Engineer: The target is 3-hydroxyacyl-[acyl-carrier-protein] dehydratase from Eubacteriales, an enzyme of fatty acid synthesis.

Target sequence: MVPAEDVLTLLPHRAPMLMVDRVLELREDGCTALKNISHSEPCFQGHFPGNPIFPGVLIIEALAQTCALWLNRDGSGMLPIFAGIASASFRRKVQPGDRLTLSARFVSERKGFYTFRTEAAVEGQCACQAELVVCYKDA

Starting nanobody: QVQLVESGGGLVQVGGSLRLSCVVSGSVSDFVSNGWYRQAPGKRREMVADIDSWGTTYYAGSVKGRFTISRDNAKKTSYLQMNNVKPEDTGVYYCRLLGSGPYWGQGTQVTVSS

Here is the predicted structure of the unmutated complex.
């Protein structure tokens, strides 16, 4: 899978909720993706005035969307629904100008609930590490 | 700044073994996910092996059972053990940390000969 692939084909999310800018790699066991963090992100108006720090919960949303890229890799069209956060830790602040690299690795599936180990990094240093659960099944 | 130096490449006979090393330097407090990639002449770079911050490994199908990725966190070093090498393993091997940027270094050349 090539980075030039259109994210809008693989994800149902649209602006302003779409967090993934580009798919970097798609593998049998997971994928990597990219989000550029711009000064123009709406969250910086309030988080925090004069001290822009990308909210940890939005890093988690970006990681969940990265899980969804992998789940929808075959074009099945089912909606990936965020089902749980088993663990999350934030190691470094993320700020305007950062290139956030997102990684999701599939761990296990049970009854349509998929567990992923995820990691977000900036310039080779961990910003966030989380174990996420996404529901991905026919309604 | 994080810097990566690959080494250990060289000439190896078909069926032989070779161990590649990737030393990570700079202000790194934790060892993030890292991967080994290779590029043969005229081909796209491909991921060969990866190890995440939990220690979980991934291998491309073409190398599964023959290559082993490992790391020594105290030495800030990633290793790729290449066993039972084949001619198609020939190429330049690169080590990358997750999010280390778009710049690919020089890598280390592996040449498999009969």
């Amino acid at each position: 899978m090539v980075p030039a692939e259109d994210v809008l084909t693989l994800l149902p999310h649209r602006a302003p909720m779409l967090m993934v800018d580009r798919v970097l790699e798609l593998r049998e066991d997971g994928c990597t993706a990219l989000k550029n963090i711009s000064h123009s992100e709406p969250c910086f108006q309030g988080h925090f005035p004069g001290n822009p720090i990308f909210p940890g919960v939005l890093i988690i949303e970006a990681l969940a969307q990265t899980c969804a890229l992998w789940l929808n890799r075959d074009g099945s069209g089912m909606l990936p629904i965020f089902a749980g956060i088993a663990s999350a830790s934030f190691r470094r602040k993320v700020q305007p100008g950062d290139r956030l690299t997102l990684s999701a690795r599939f761990v296990s599936e049970r009854k349509g609930f998929y567990t992923f180990r995820t990691e977000a990094a900036v310039e080779g240093q961990c910003a966030c590490q989380a174990e996420l659960v996404v529901c991905y099944k026919d309604a | 700044q994080v810097q990566l130096v690959e080494s250990g490449g060289g000439l190896v006979q078909v069926g032989g073994s070779l161990r590649l090393s990737c030393v990570v330097s700079g202000s790194v407090s934790d060892f993030v996910s890292n991967g080994w990639y290779r590029q043969a002449p005229g081909k796209r770079r491909e991921m060969v092996a990866d190890i995440d911050s939990w220690g979980t490994t991934y291998y491309a199908g073409s190398v599964k059972g023959r290559f082993t990725i490992s790391r020594d966190n105290a030495k800030k070093t990633s290793y790729l053990q290449m066993n039972n090498v084949k001619p198609e393993d020939t190429g330049v091997y690169y080590c990358r940390l997750l999010g280390s940027g778009p710049y690919w270094g020089q890598g280390t050349q592996v040449t498999v000969s009969s």

Where is the site?

Analyst: On a set of strands and adjoining loops, including target Arg27, Arg105, Arg117 and Glu119. Numbering runs sequentially along each chain, with no antibody scheme. All structures and outcomes here are predictions, untested by experiment.

Engineer: Each variant mutates the incumbent, the best nanobody so far. In CDR2, Ile51 grazes target Arg105, while Tyr58 rests on target Asp29 and Arg105. Where does Ile51Trp/Tyr58Glu land?

Analyst: Far below the incumbent, with no reliable pose predicted. An acid near target Asp29 may be repelled, or tryptophan may be too large; the effects can't be separated.

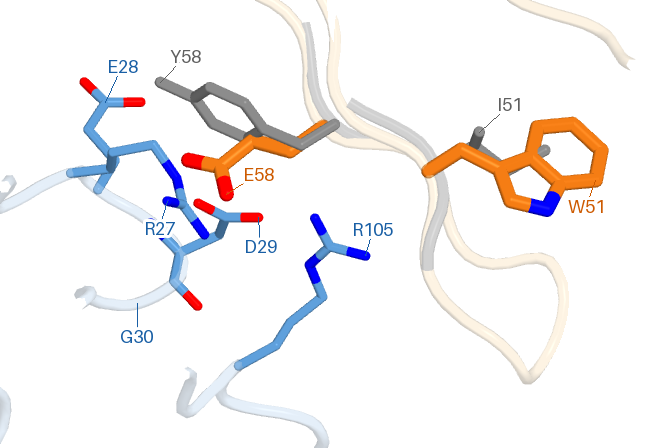
Tyr58Glu/Ile51Trp overlaid on the earlier pose near target Asp29 and Arg105, with old side chains gray, new ones orange and target residues blue. In every panel, a dashed line is a polar contact in that particular model; only those that persist from model to model count as bonds in the text.

Engineer: CDR3's Leu98 sits against target Thr101, Ser103, Glu119 and Ala121. Verdict on Leu98Ile?

Analyst: Predicted to be very detrimental, with no dependable pose. Isoleucine is equally greasy but branches nearer the backbone, so shape probably matters here.

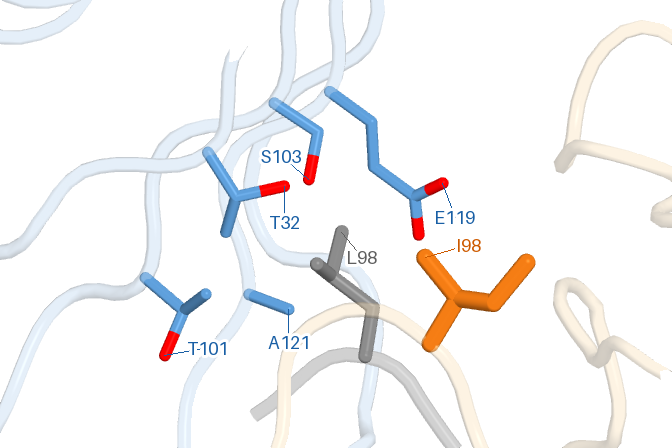
Leu98Ile among target Thr101, Ser103, Glu119 and Ala121.

Engineer: In CDR2, Asp52 leans on target Arg105 and Thr56 hydrogen-bonds to target Arg117. Is Asp52Asn/Thr56Asp bad news for binding?

Analyst: No, predicted binding rises, making this the incumbent. Asn52 makes only light contact, while Asp56 packs against target Arg105 and forms a salt bridge with Arg117. Binder Asp50 gains a bridge to target Arg27. The relocated charge seems better placed among the arginines.

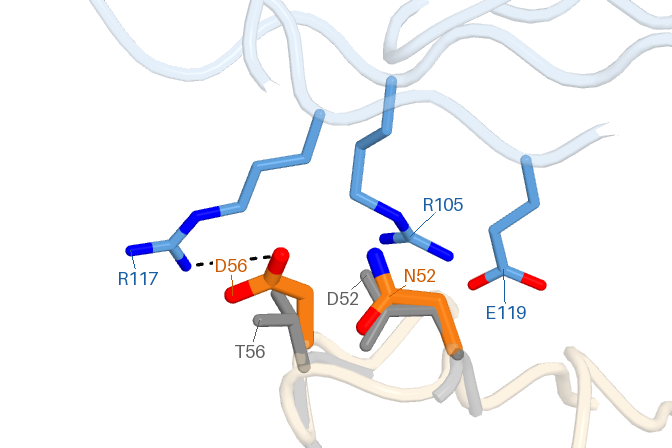
Thr56Asp/Asp52Asn beside target Arg105, Arg117 and Glu119.

Engineer: CDR1's Asp30 forms a salt bridge with target Arg91; Val28 nearby and CDR3's Gly101 have no stable partners. Where does Val28Ile/Asp30Ser/Gly101Glu land?

Analyst: Above the incumbent in the predictions, so all three mutations carry forward. Ile28 brushes target Gln125, Ser30 brushes target Arg91 and Cys126, and Glu101 makes a backbone hydrogen bond with target Arg99. The old bridge appears dispensable, but no single mutation can take credit.

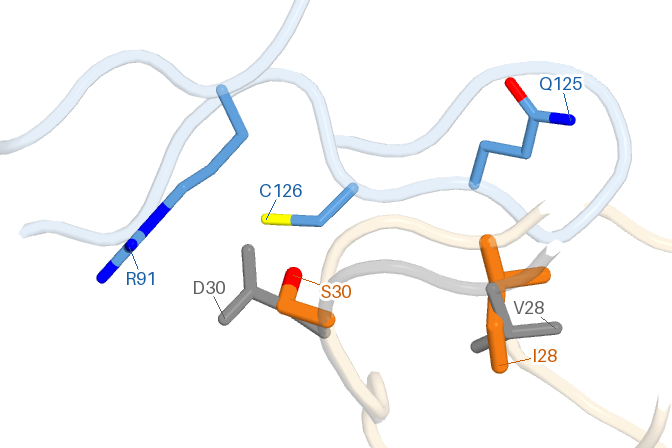
Asp30Ser/Val28Ile near target Arg91, Gln125 and Cys126.

Engineer: Asn52 grazes target Arg105, Arg117 and Glu119. CDR2's Trp54 covers target Arg117 to Glu119, Gln129 and Ala130, and Leu98 fills its patch by target Ala121. Verdict on Asn52Asp/Trp54Phe/Leu98Phe?

Analyst: Strongly detrimental, with no trustworthy pose computed. Reshaping both packing residues may spoil their fit, though the added charge could also be responsible.

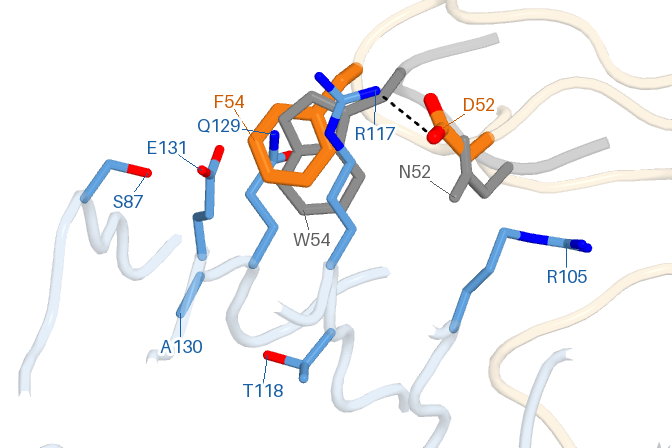
Trp54Phe/Asn52Asp near target Arg105, Arg117 and Gln129.

Engineer: CDR3's Pro102 just reaches target Arg99. Is Pro102Glu bad news?

Analyst: Yes, predicted binding suffers badly and the pose becomes uncertain. So slight a contact doesn't explain that; proline may be holding the loop's shape.

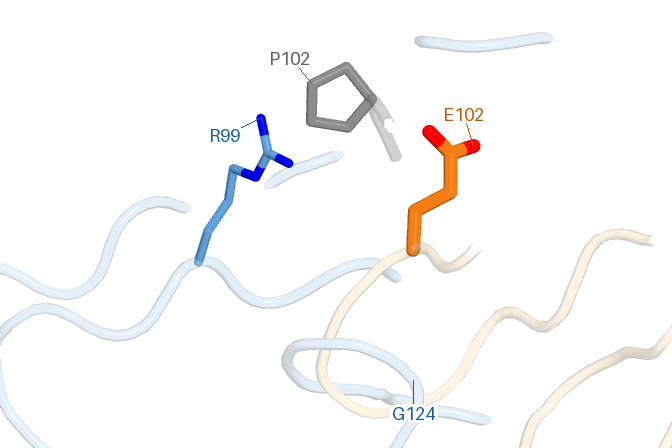
Pro102Glu overlaid on the earlier pose near target Arg99 and Gly124.

Engineer: CDR3's Ser100 skims target Glu123 and Gly124. Where does Ser100Asn land?

Analyst: On par in the predictions, so the incumbent stays. Asparagine skims the same residues, apparently swapping one peripheral polar group for another.

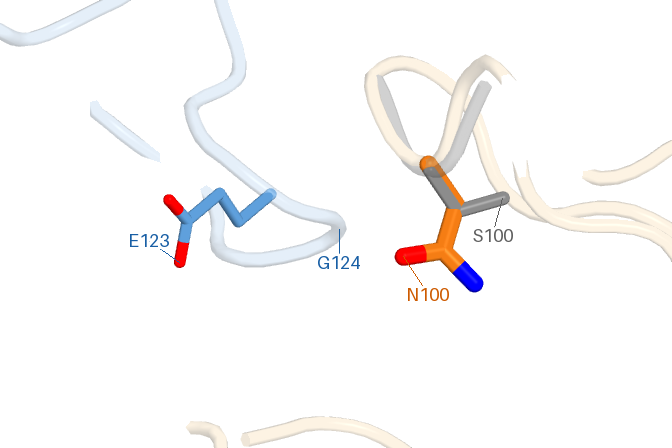
Ser100Asn beside target Glu123 and Gly124.

Engineer: Ile51 now has no lasting contact, Leu98 lies by target Ala121, and Ser100 skims the target's Glu123 loop. Verdict on Ile51Gln/Leu98Tyr/Ser100His?

Analyst: Heavily detrimental, with no credible pose predicted. Tyrosine is a suspect, since even isoleucine fares poorly at 98, but it isn't isolated here.

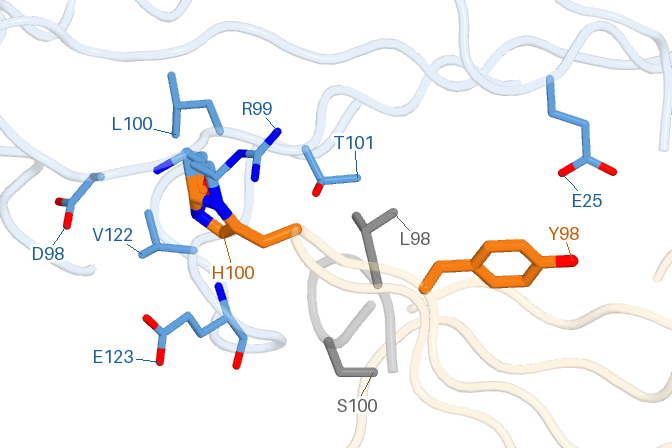
Leu98Tyr/Ser100His near target Arg99, Thr101 and Glu123.

Engineer: CDR2's Ser53 hydrogen-bonds to target Glu119 and Gln129. Ile28 and Pro102 lightly touch target Gln125 and Arg99, respectively. Is Ile28Trp/Ser53Asn/Pro102Tyr bad news?

Analyst: Yes, modelled binding drops sharply, without a settled pose. All three side chains grow, so crowding is plausible, as is a change in loop shape.

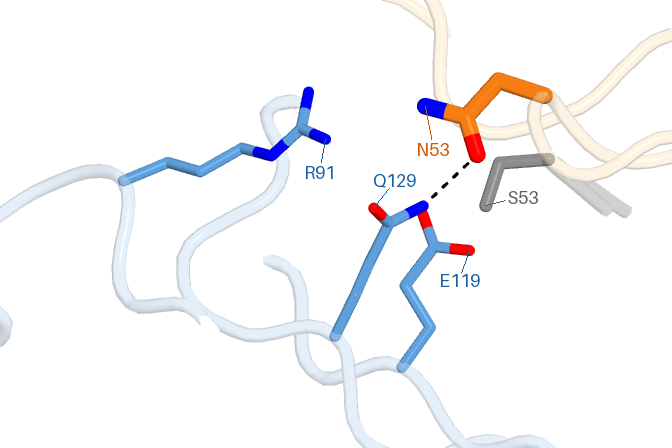
Ser53Asn near target Arg91, Glu119 and Gln129.

Engineer: Ser53 has those hydrogen bonds, Tyr58 now rests on target Arg27 and Asp29, and Leu98 meets target Glu119. Where does Ser53Tyr/Tyr58Phe/Leu98Glu land?

Analyst: Far below, with no convincing pose predicted. Bulk at 53 or an acid facing target Glu119 could each do it, so the hydroxyl of Tyr58 can't be judged.

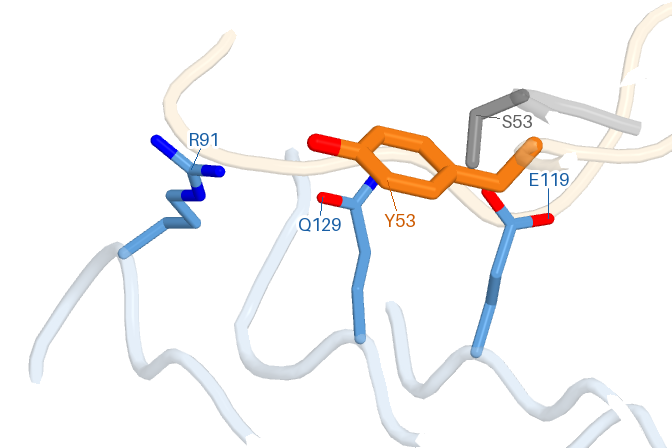
Ser53Tyr overlaid on the earlier pose near target Glu119 and Gln129.

Engineer: CDR1's Ser33 hydrogen-bonds to target Glu119, and Pro102 grazes target Arg99. Verdict on Ser33Leu/Pro102Ser?

Analyst: Detrimental, the predictions say. Leu33 only brushes target Ser103, Arg105 and Glu119, and Ser102 has no steady partner. Binder Trp54 also loses some packing. Leucine has no hydroxyl to offer the glutamate, which probably hurts, though losing proline may contribute.

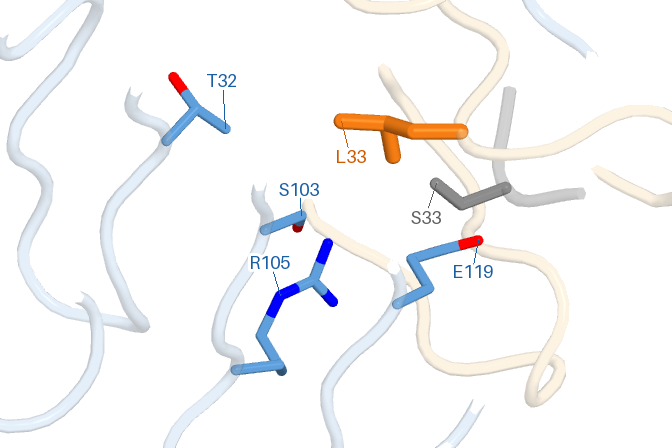
Ser33Leu near target Ser103, Arg105 and Glu119.

Engineer: Asn52 lightly touches target Arg105, Arg117 and Glu119. Is Asn52Asp alone bad news?

Analyst: Yes, predicted binding falls steeply. Asp52 gains a salt bridge with target Arg117, but binder Asp50 loses its bridge to target Arg27, and Trp54 slips off target Thr118 and Glu119. With Asp50 and Asp56 present, another acid near target Glu119 may concentrate too much negative charge.

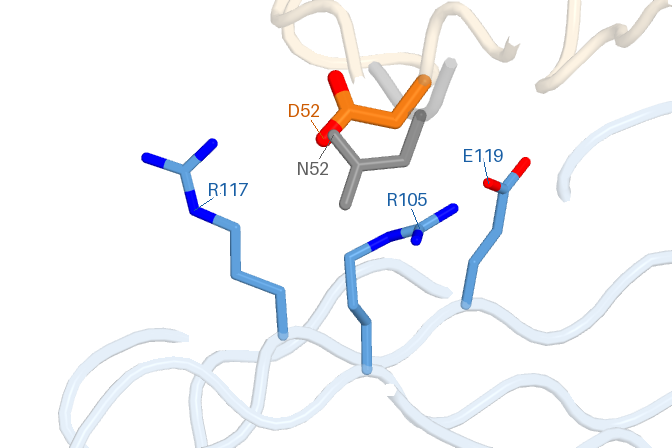
Asn52Asp among target Arg105, Arg117 and Glu119.

Engineer: Ser53 bonds to target Glu119 and Gln129. Where does Ser53Ile land?

Analyst: Far below the incumbent, with no firm pose predicted. Isoleucine adds bulk and removes the hydroxyl. Together with the asparagine and tyrosine variants, this suggests that the spot needs something small and polar.

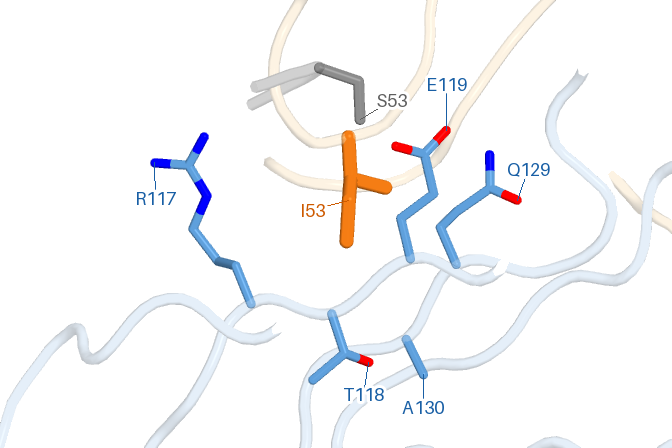
Ser53Ile near target Glu119, Gln129 and Ala130.

Engineer: CDR1's Asn34 makes no stable contact with the target. Verdict on Asn34Val?

Analyst: Predicted to be beneficial, and it becomes the incumbent. Val34 has no steady partner either, so contacts don't explain the gain. Valine favors strands and might steady the nanobody beside Ser33.

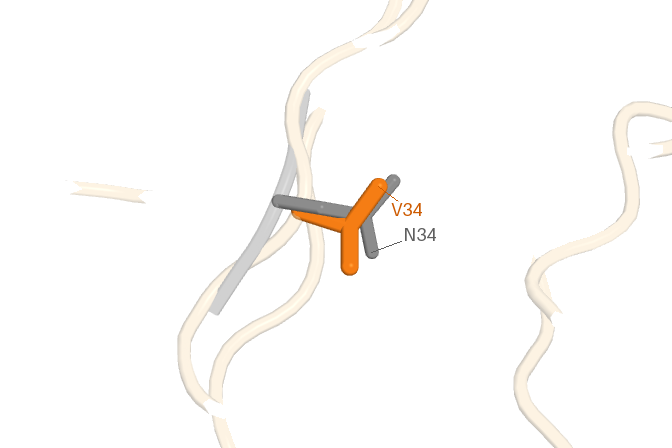
Asn34Val, with no target residue close enough to draw.

Engineer: Ser30 now packs against target Arg91 and Cys126, while Asn52 still grazes target Arg105, Arg117 and Glu119. Is Ser30Asn/Asn52Asp bad news?

Analyst: Yes, expected binding is much weaker. Asn30 keeps the same partners. Asp52 bridges to target Arg105, but binder Asp56 loses its backbone hydrogen bond there. Given its showing alone, Asp52 is the likelier cause.

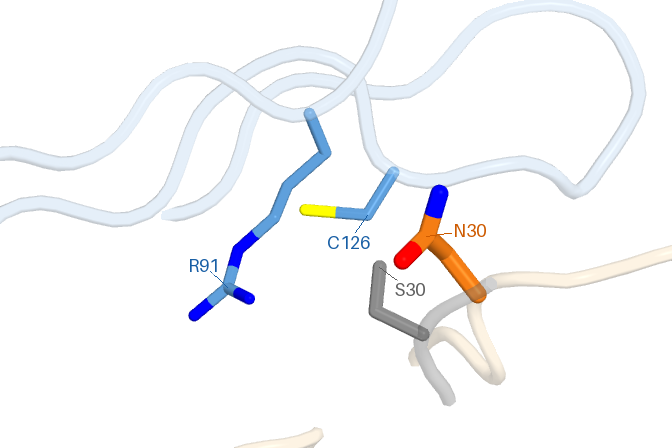
Ser30Asn beside target Arg91 and Cys126.

Engineer: Asp56 holds target Arg105 and bridges to Arg117; Glu101 now just touches target Arg99. Where does Asp56Thr/Glu101Gly land?

Analyst: Below the incumbent, as computed. Thr56 keeps the backbone hydrogen bond to target Arg105 but loses the packing and the salt bridge, and Gly101 has no lasting contact. That suggests the charge at 56 helps, though both mutations may contribute.

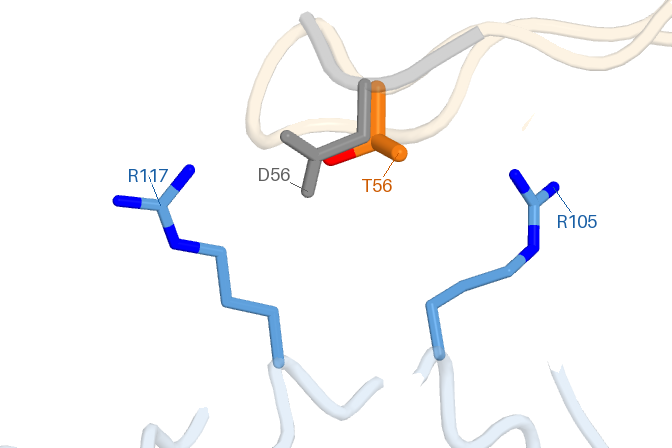
Asp56Thr beside target Arg105 and Arg117.

Engineer: Ser30 lies against target Arg91 and Cys126, and CDR3's Leu97 against target Gly124. Verdict on Ser30Arg/Leu97Glu?

Analyst: Severely detrimental, with no reliable pose predicted. Arginine could repel target Arg91, and glutamate replaces nonpolar packing with a charge. Either might suffice.

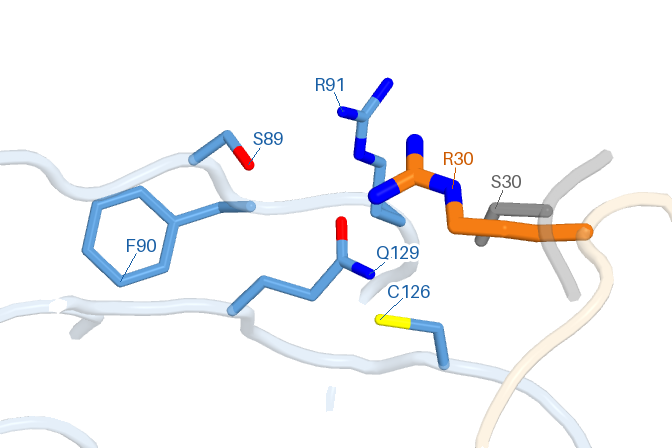
Ser30Arg overlaid on the earlier pose near target Arg91 and Cys126.

Engineer: CDR1's Ser27 makes a backbone hydrogen bond with target Gln125, and CDR2's Asp50 bridges target Arg27 and Arg105. CDR3's Gly99 pairs backbone to backbone with target Glu123 and Gly124. Is Ser27Ala/Asp50Gly/Gly99Asp bad news?

Analyst: Yes, predicted binding suffers greatly and the pose shifts. Ala27 merely brushes target Glu123, and Gly50 holds nothing. Asp99 hydrogen-bonds to target Thr101 and Ser103 but sits near the like charge of Glu119. The lost bridges and backbone pairing probably outweigh the new bonds.

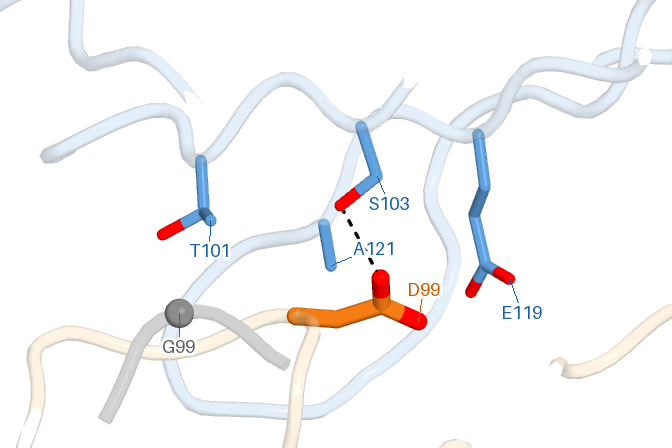
Gly99Asp near target Thr101, Ser103 and Glu119, with the old binder overlaid on the new pose.

Engineer: Which design is best overall?

Analyst: The one carrying Val28Ile/Asp30Ser/Asn34Val/Asp52Asn/Thr56Asp/Gly101Glu. It is predicted to be far better than the start, with a confidently modelled interface.

Final sequence: QVQLVESGGGLVQVGGSLRLSCVVSGSISSFVSVGWYRQAPGKRREMVADINSWGDTYYAGSVKGRFTISRDNAKKTSYLQMNNVKPEDTGVYYCRLLGSEPYWGQGTQVTVSS

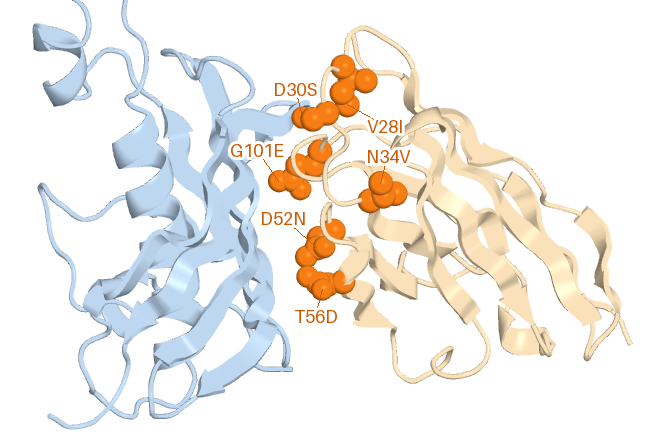
The final complex, with the target pale blue, the binder pale orange and side chains that differ from the start as orange spheres.

Engineer: What does this target want from a binder?

Analyst: The predictions favor acids at binder positions 50 and 56, facing target Arg27, Arg105 and Arg117, with neutral Asn52 between them. They favor small hydroxyl side chains at 33 and 53 for target Glu119, and leucine's particular shape at 98. The binder's Trp54 and Tyr58 supply aromatic packing and Gly99 pairs with the target's backbone, though none of these is varied alone. Val34 and Pro102 seem to help indirectly.

They disfavor an extra acid at 52, larger side chains at 53, replacements for Leu98 and glutamate at 102. A new salt bridge is no sure gain when it disturbs neighboring contacts.